Designing a minibinder for a CesT family chaperone

The starting design is an 88-residue minibinder that wraps around its target, a CesT family type III secretion system chaperone from Mailhella. All structures here are predicted, and the verdicts on binding come from computed assessments of their interfaces, not from experiments.

Target sequence: MLEHEIEAFGRRIGLESLSFSPEGLVRLDIANIGSFYLEKAEDNGRGEILAYLSAPLPEHDTAAVRRLLALCDYRRGLPMPLAAGFFSGRGMLLTRMEEEKVTAASLENALRFLADLMHGA

Starting design: MSRRFRVVRGYGDDDDDEFDEEDLIARRMAAAYREAKRKLRSELSGLSSLEERGRLFDRLKEELIEAVESGESDKPPLFFFDEQDIFA

The binder's first strand pairs with the target's strand at Arg27 and Asp29, and its first helix lies across the target's sheet. Its second helix rests against the target's Val65, Arg66 and Leu69, while its second strand pairs with the target's Ala84 and Phe86. Each step alters the current lead, initially this design. Residues belong to the binder unless assigned to the target.

What does Ala26Leu + Phe57Ala + Leu78Lys do? The combination is predicted to impair binding. Leu26, in the first helix, reaches beyond target Tyr37 to target Tyr52 and Ser54. However, Ala57 loses the ring's packing on target Asp73, Tyr74 and Arg75, and Lys78 lacks the second strand's backbone hydrogen bond to target Phe86. Either loss could matter, as could crowding by the leucine.

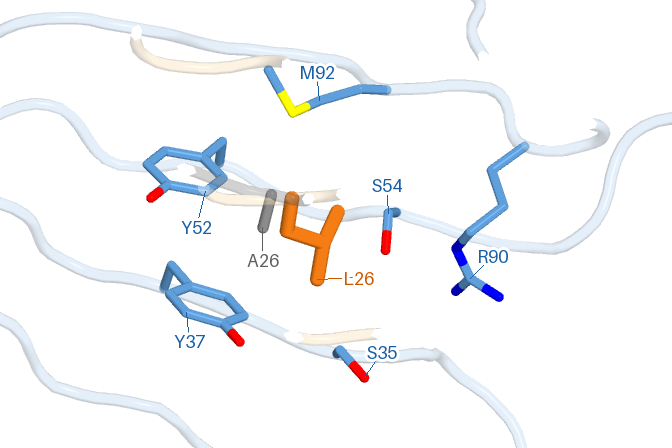
Ala26Leu near target Tyr37, Tyr52 and Ser54, with the old side chain gray, the new one orange and target residues blue. Only one of the repeated predictions is pictured each time, with dashes for its possible hydrogen bonds; the text follows the consensus of the predictions, so the two can differ.

How does Arg9Lys + Arg27Asn + Leu64Gln compare with the start? Computed binding is about the same. Lys9 keeps the first strand's backbone bond to target Asp29, shedding both a salt bridge to it and an unfavorable approach to target Arg27. Asn27 lets go of target Leu25, and Gln64 of target Leu69 and Phe86. These contacts may be individually modest, or their effects may offset one another.

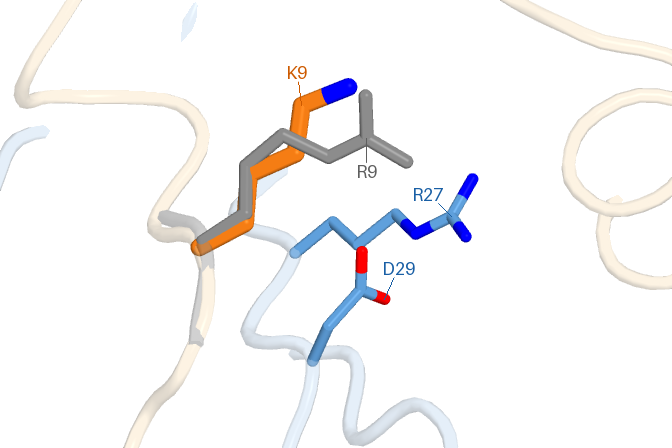
Arg9Lys beside target Arg27 and Asp29.

What follows from Val68Trp + Phe80Leu + Asp85Asn? The set is predicted to be tolerated, without gain. The large Trp68 extends from the second helix to target Leu57 and Glu59, and Leu80 keeps the packing on target Leu69 and Cys72. Uncharged Asn85 trades a salt bridge with target Arg96 for packing on target Pro81 and Leu82. New contacts alone do not guarantee a better prediction.

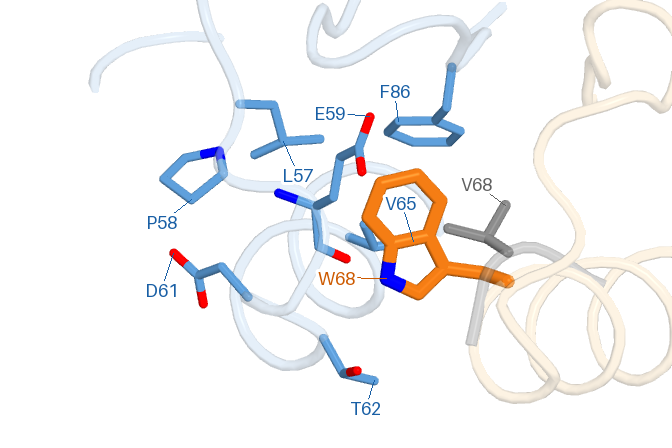
Val68Trp among target Leu57, Glu59, Val65 and Phe86.

What is the effect of Phe5Leu, in the opening loop? It is expected neither to help nor to hurt. Leucine touches the same target residues as phenylalanine: Ile30, Leu111, Arg112 and Ala115. This largely nonpolar patch appears to accept a hydrophobic side chain with or without a ring.

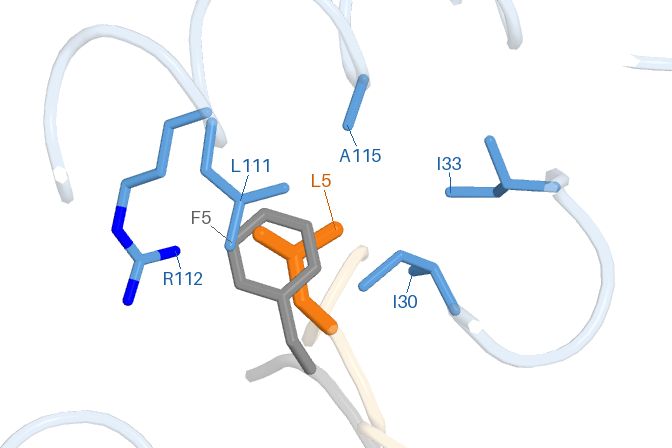
Phe5Leu against target Ile30, Leu111, Arg112 and Ala115.

What happens when Arg9Glu reverses a charge in the first strand? Predicted binding holds level. The salt bridge and packing with target Asp29 disappear, as does the repulsion from target Arg27, while the backbone bond survives. Together with the lysine variant, this suggests that strand pairing matters more here than charge.

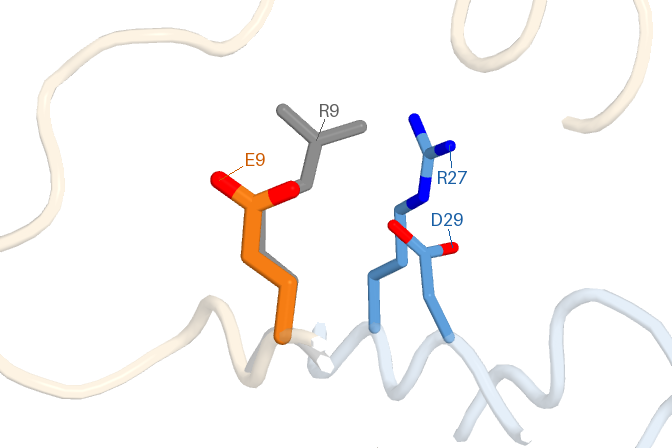
Arg9Glu beside target Arg27 and Asp29.

Where does Asp23Thr + Arg27Leu + Phe79Met leave the design? It is expected to bind about as well as the current lead. Thr23 replaces a salt bridge to target Arg27 with a hydrogen bond and packs on target Tyr37, while Leu27 still touches target Leu25. Met79 covers target Ala84 and Gly85 but loses target Ala83 and Met92, apparently preserving enough nonpolar cover.

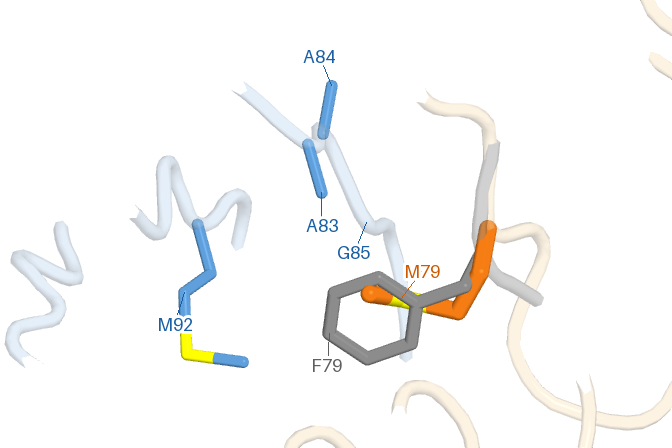
Phe79Met over target Ala83, Ala84, Gly85 and Met92.

How does Gly10Glu + Asp58Glu + Phe79Arg fare? Computed binding goes down. Glu10, like the glycine, only grazes the target. Glu58 keeps the salt bridge to target Arg75 but approaches the like charge of target Asp73. Arg79 gives up the ring's packing on target Ala83, Ala84, Gly85 and Met92. A charge plausibly suits that nonpolar surface less than methionine does, although this step cannot isolate the cause.

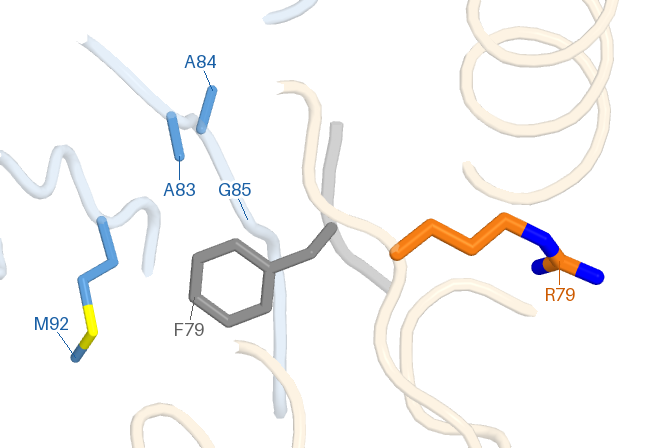
Phe79Arg over target Ala83, Ala84, Gly85 and Met92.

What about Arg28Lys in the first helix? The swap is predicted to make little difference. Both side chains pack on target Phe87, and both have a long carbon stem and a positive tip, so either seems able to lie against that ring.

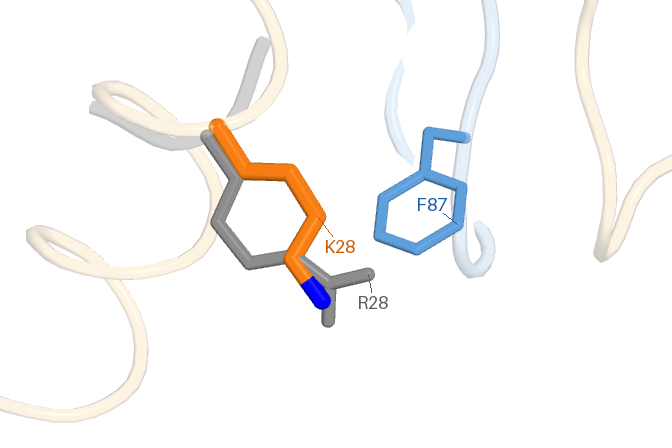
Arg28Lys next to target Phe87.

What comes of Gly54Arg in the second helix? This change is predicted to improve binding, and the design becomes the current lead. Glycine scarcely reached the target, whereas arginine packs on target Tyr74. Further off, Asp85 gains contacts with target Pro81 and Arg96, though Phe57 loses its packing. The benefit may come from covering the tyrosine, or from arginine favoring a helix more than glycine does.

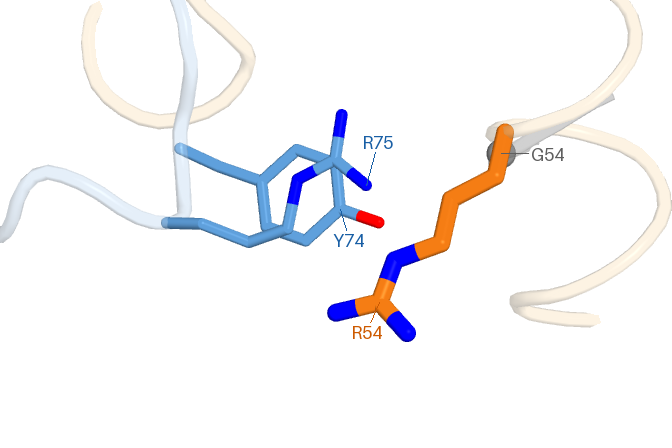
Gly54Arg near target Tyr74 and Arg75.

How does Phe19Met + Lys37Asp + Phe80Ile affect that design? The result is expected to be a weaker binder. Met19 loses the loop's packing on target Glu23. Asp37, in the first helix, gains a salt bridge with target Arg96 but forfeits those lysine made with target Asp43 and Glu48. Ile80 retains the old contacts. Reversing a charge beside an acidic patch is a plausible cause, though untested alone.

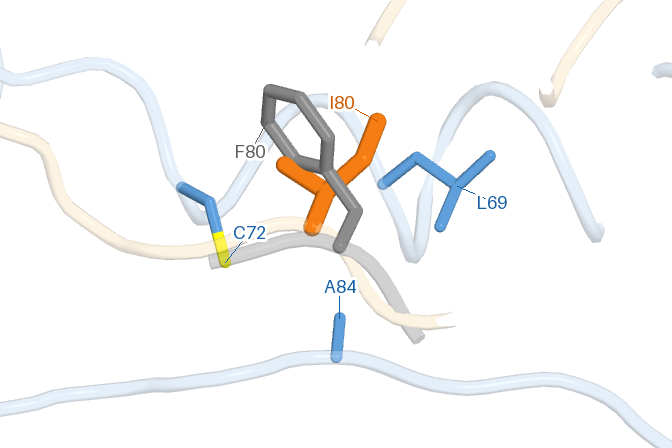
Phe80Ile beside target Leu69, Cys72 and Ala84.

What does Phe81Ala do to the second strand's hold? It is predicted to be damaging. Alanine hardly reaches target Ala83, on which the ring packed. The neighbors also loosen: Phe80 and Asp82 lose target Cys72, and Asp82 loses its backbone bond to target Leu82. In this design, the ring may help seat the end of the strand.

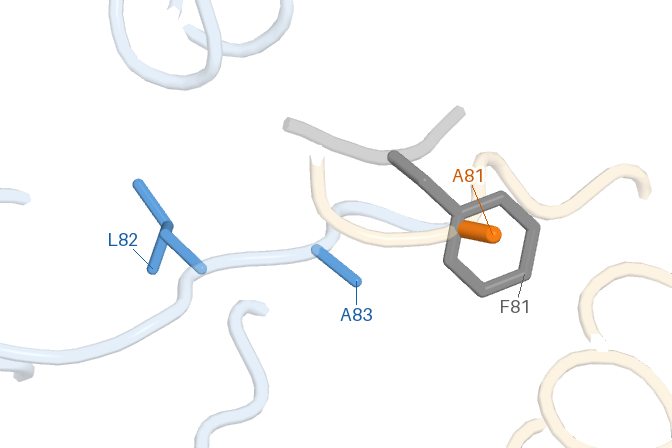
Phe81Ala near target Leu82 and Ala83.

What results from Asp23Thr + Pro76Arg + Asp82Ser? Computed binding goes up, and all three changes join Arg54 in the current lead. Thr23 again hydrogen-bonds to target Arg27 and packs on target Tyr37. Arg76, in a loop, only brushes the target. Ser82 keeps the aspartate's contacts and adds a hydrogen bond to the backbone of target Leu82, while Ser73 gains contacts with target Phe86 and Ser88. Firmer anchoring around the second strand could explain the gain, but no single change can take the credit.

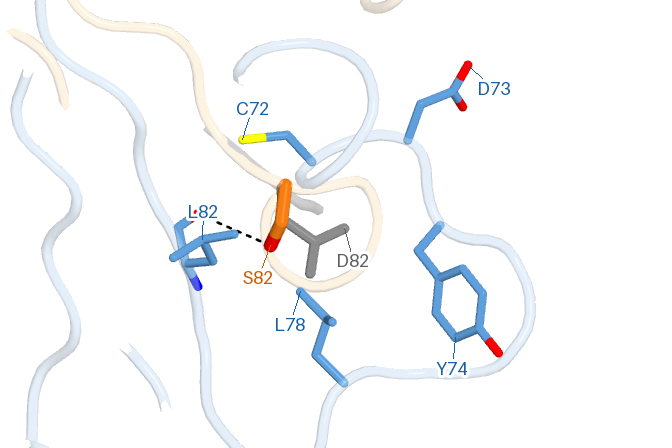
Asp82Ser near target Cys72 and Leu82.

How does Phe80Leu behave on its own? It is predicted to be tolerated, with no advantage. Leucine preserves the packing on target Leu69 and Cys72 and the backbone bond to target Ala84. As at position 5, an aliphatic side chain seems an adequate substitute for the ring.

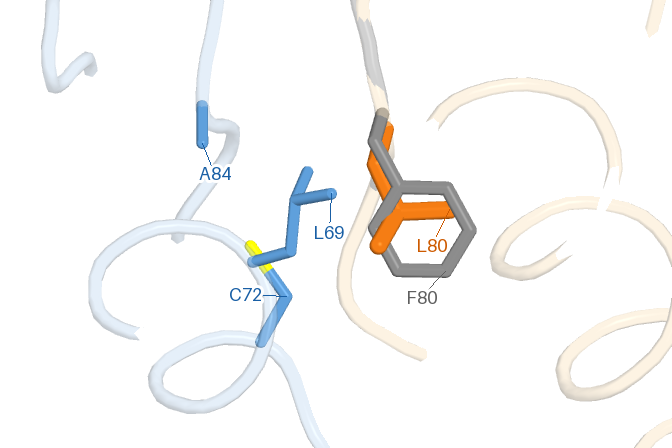
Phe80Leu beside target Leu69, Cys72 and Ala84.

What is the outcome of Ile65Ala + Ser73Ala + Phe81Ala? Computed binding stays roughly where it was. Ala65 loses target Leu69, Ala73 keeps its backbone bond to target Ser88, and Ala81 again barely reaches target Ala83. Ser82 loses some of its hold, but Lys61 gains hydrogen bonds to the target's backbone and Glu62 a salt bridge with target Arg66. These gains may compensate; in any case, the predicted cost of Phe81Ala appears to depend on its context.

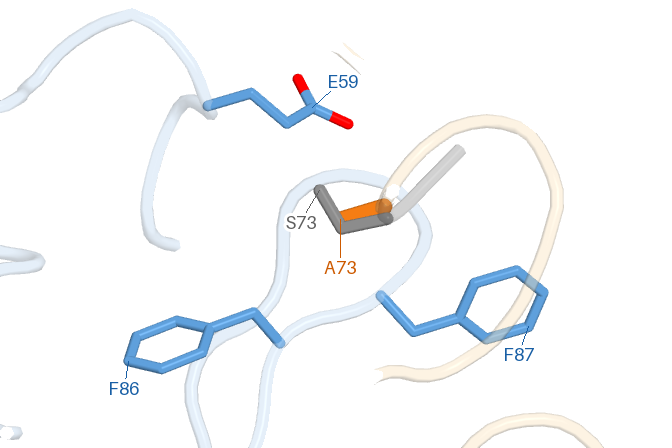
Ser73Ala near target Glu59, Phe86 and Phe87.

How does Arg3His + Arg6Phe + Glu22Met turn out? Predicted binding is essentially unchanged. Position 3 makes only glancing contact before and after, and Phe6 retains the backbone bond to target Ala31. Met22, in the first helix, abandons salt bridges with target Arg27 and Arg90 and a hydrogen bond to target Ser35. The contacts do not explain why that loss costs so little.

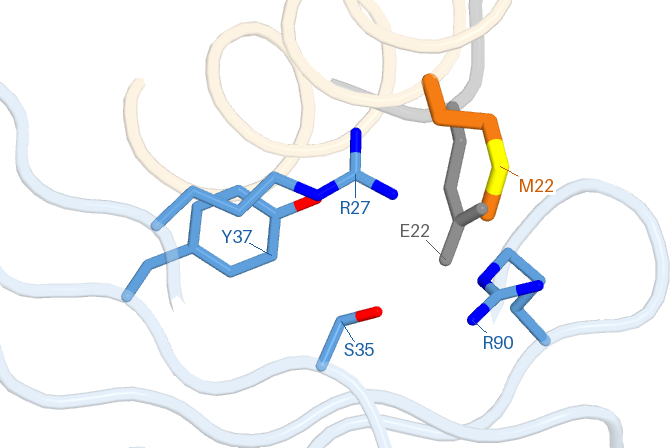
Glu22Met among target Arg27, Ser35, Tyr37 and Arg90.

What does Val8Lys + Gly12Trp + Phe57Tyr bring? No clear shift in binding is expected. Lys8 loses packing on target Ala31 but keeps its backbone bond to target Asp29. Trp12, despite its bulk, finds no lasting partner from its loop. Tyr57 exchanges packing on target Asp73 for hydrogen bonds to that residue and the backbone of target Cys72, which may be an even trade.

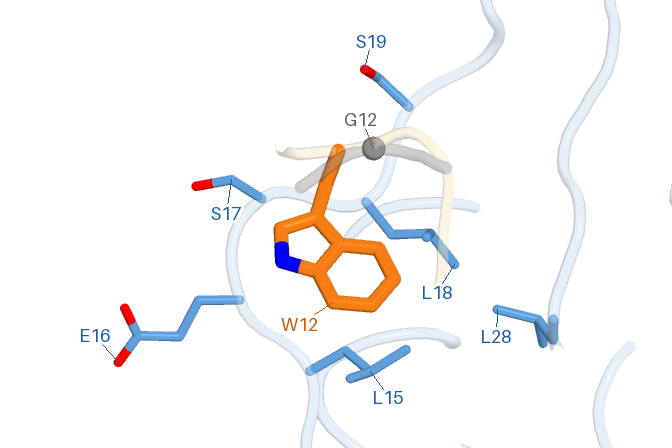
Gly12Trp near target Leu15, Ser19 and Leu28.

Where does Arg6Trp + Phe57Asn + Asp85Glu land? It is expected to bind much like the current lead. Trp6 keeps the backbone bond to target Ala31 without the packing, and Asn57 loses target Asp73. The longer Glu85 preserves the salt bridge with target Arg96 and adds packing there and on target Pro81. A ring at position 57 thus seems dispensable in this setting.

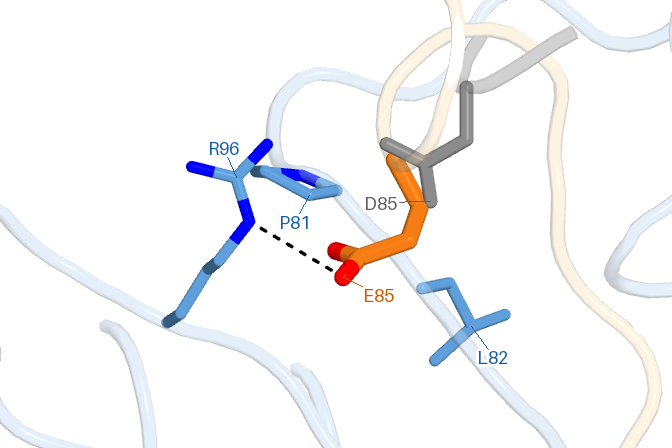
Asp85Glu near target Pro81, Leu82 and Arg96.

What happens with Thr23Gln + Arg54Tyr + Glu69Thr? The changes are predicted to be neutral overall. Gln23 loses the hydrogen bond to target Arg27 but packs on target Leu25 as well as Tyr37. Thr69 trades a salt bridge with target Arg66 for packing on target Thr62. Tyr54 packs on target Tyr74, which Arg54 no longer steadily touches in the current lead, casting doubt on that contact as the source of the earlier gain.

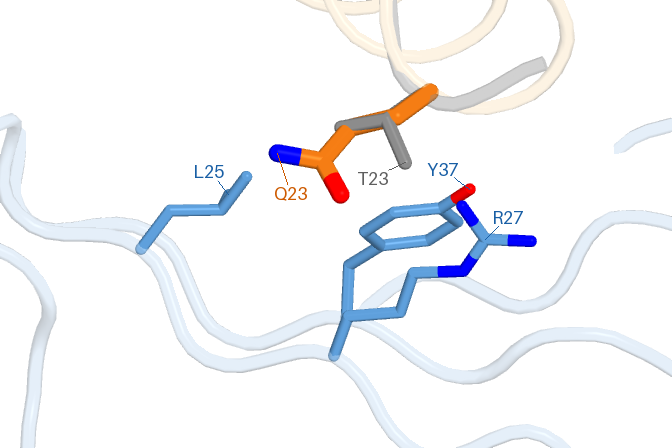
Thr23Gln among target Leu25, Arg27 and Tyr37.

The best design overall carries Asp23Thr + Gly54Arg + Pro76Arg + Asp82Ser. It is expected to be a far stronger binder than the start, and its interface is predicted with confidence.

Final design: MSRRFRVVRGYGDDDDDEFDEETLIARRMAAAYREAKRKLRSELSGLSSLEERRRLFDRLKEELIEAVESGESDKRPLFFFSEQDIFA

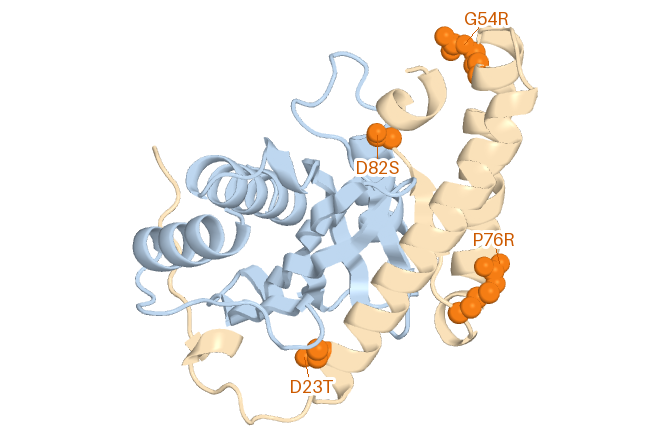
The final complex, with the target pale blue, the binder pale orange and the side chains that differ from the start as orange spheres.

For this target, the predictions favor backbone pairing at both binder strands, around positions 6 to 11 and 78 to 82, supported by nonpolar packing. Phenylalanine or leucine serves at 5 and 80. Position 79 appears to want a hydrophobic side chain, and phenylalanine is the safer choice at 81. Met29 and Tyr33 cover the target's sheet in the models, though neither was varied.

The predictions also favor arginine over glycine at 54 and, as a group, threonine at 23, arginine at 76 and serine at 82. Positive side chains at 34, 37 and 41 complement the target's acidic Glu39, Asp43 and Glu48, while charge at 9 matters little. Charged residues at 78 or 79 and an acid at 37 are best avoided, with the caveat that each was tried only alongside other changes.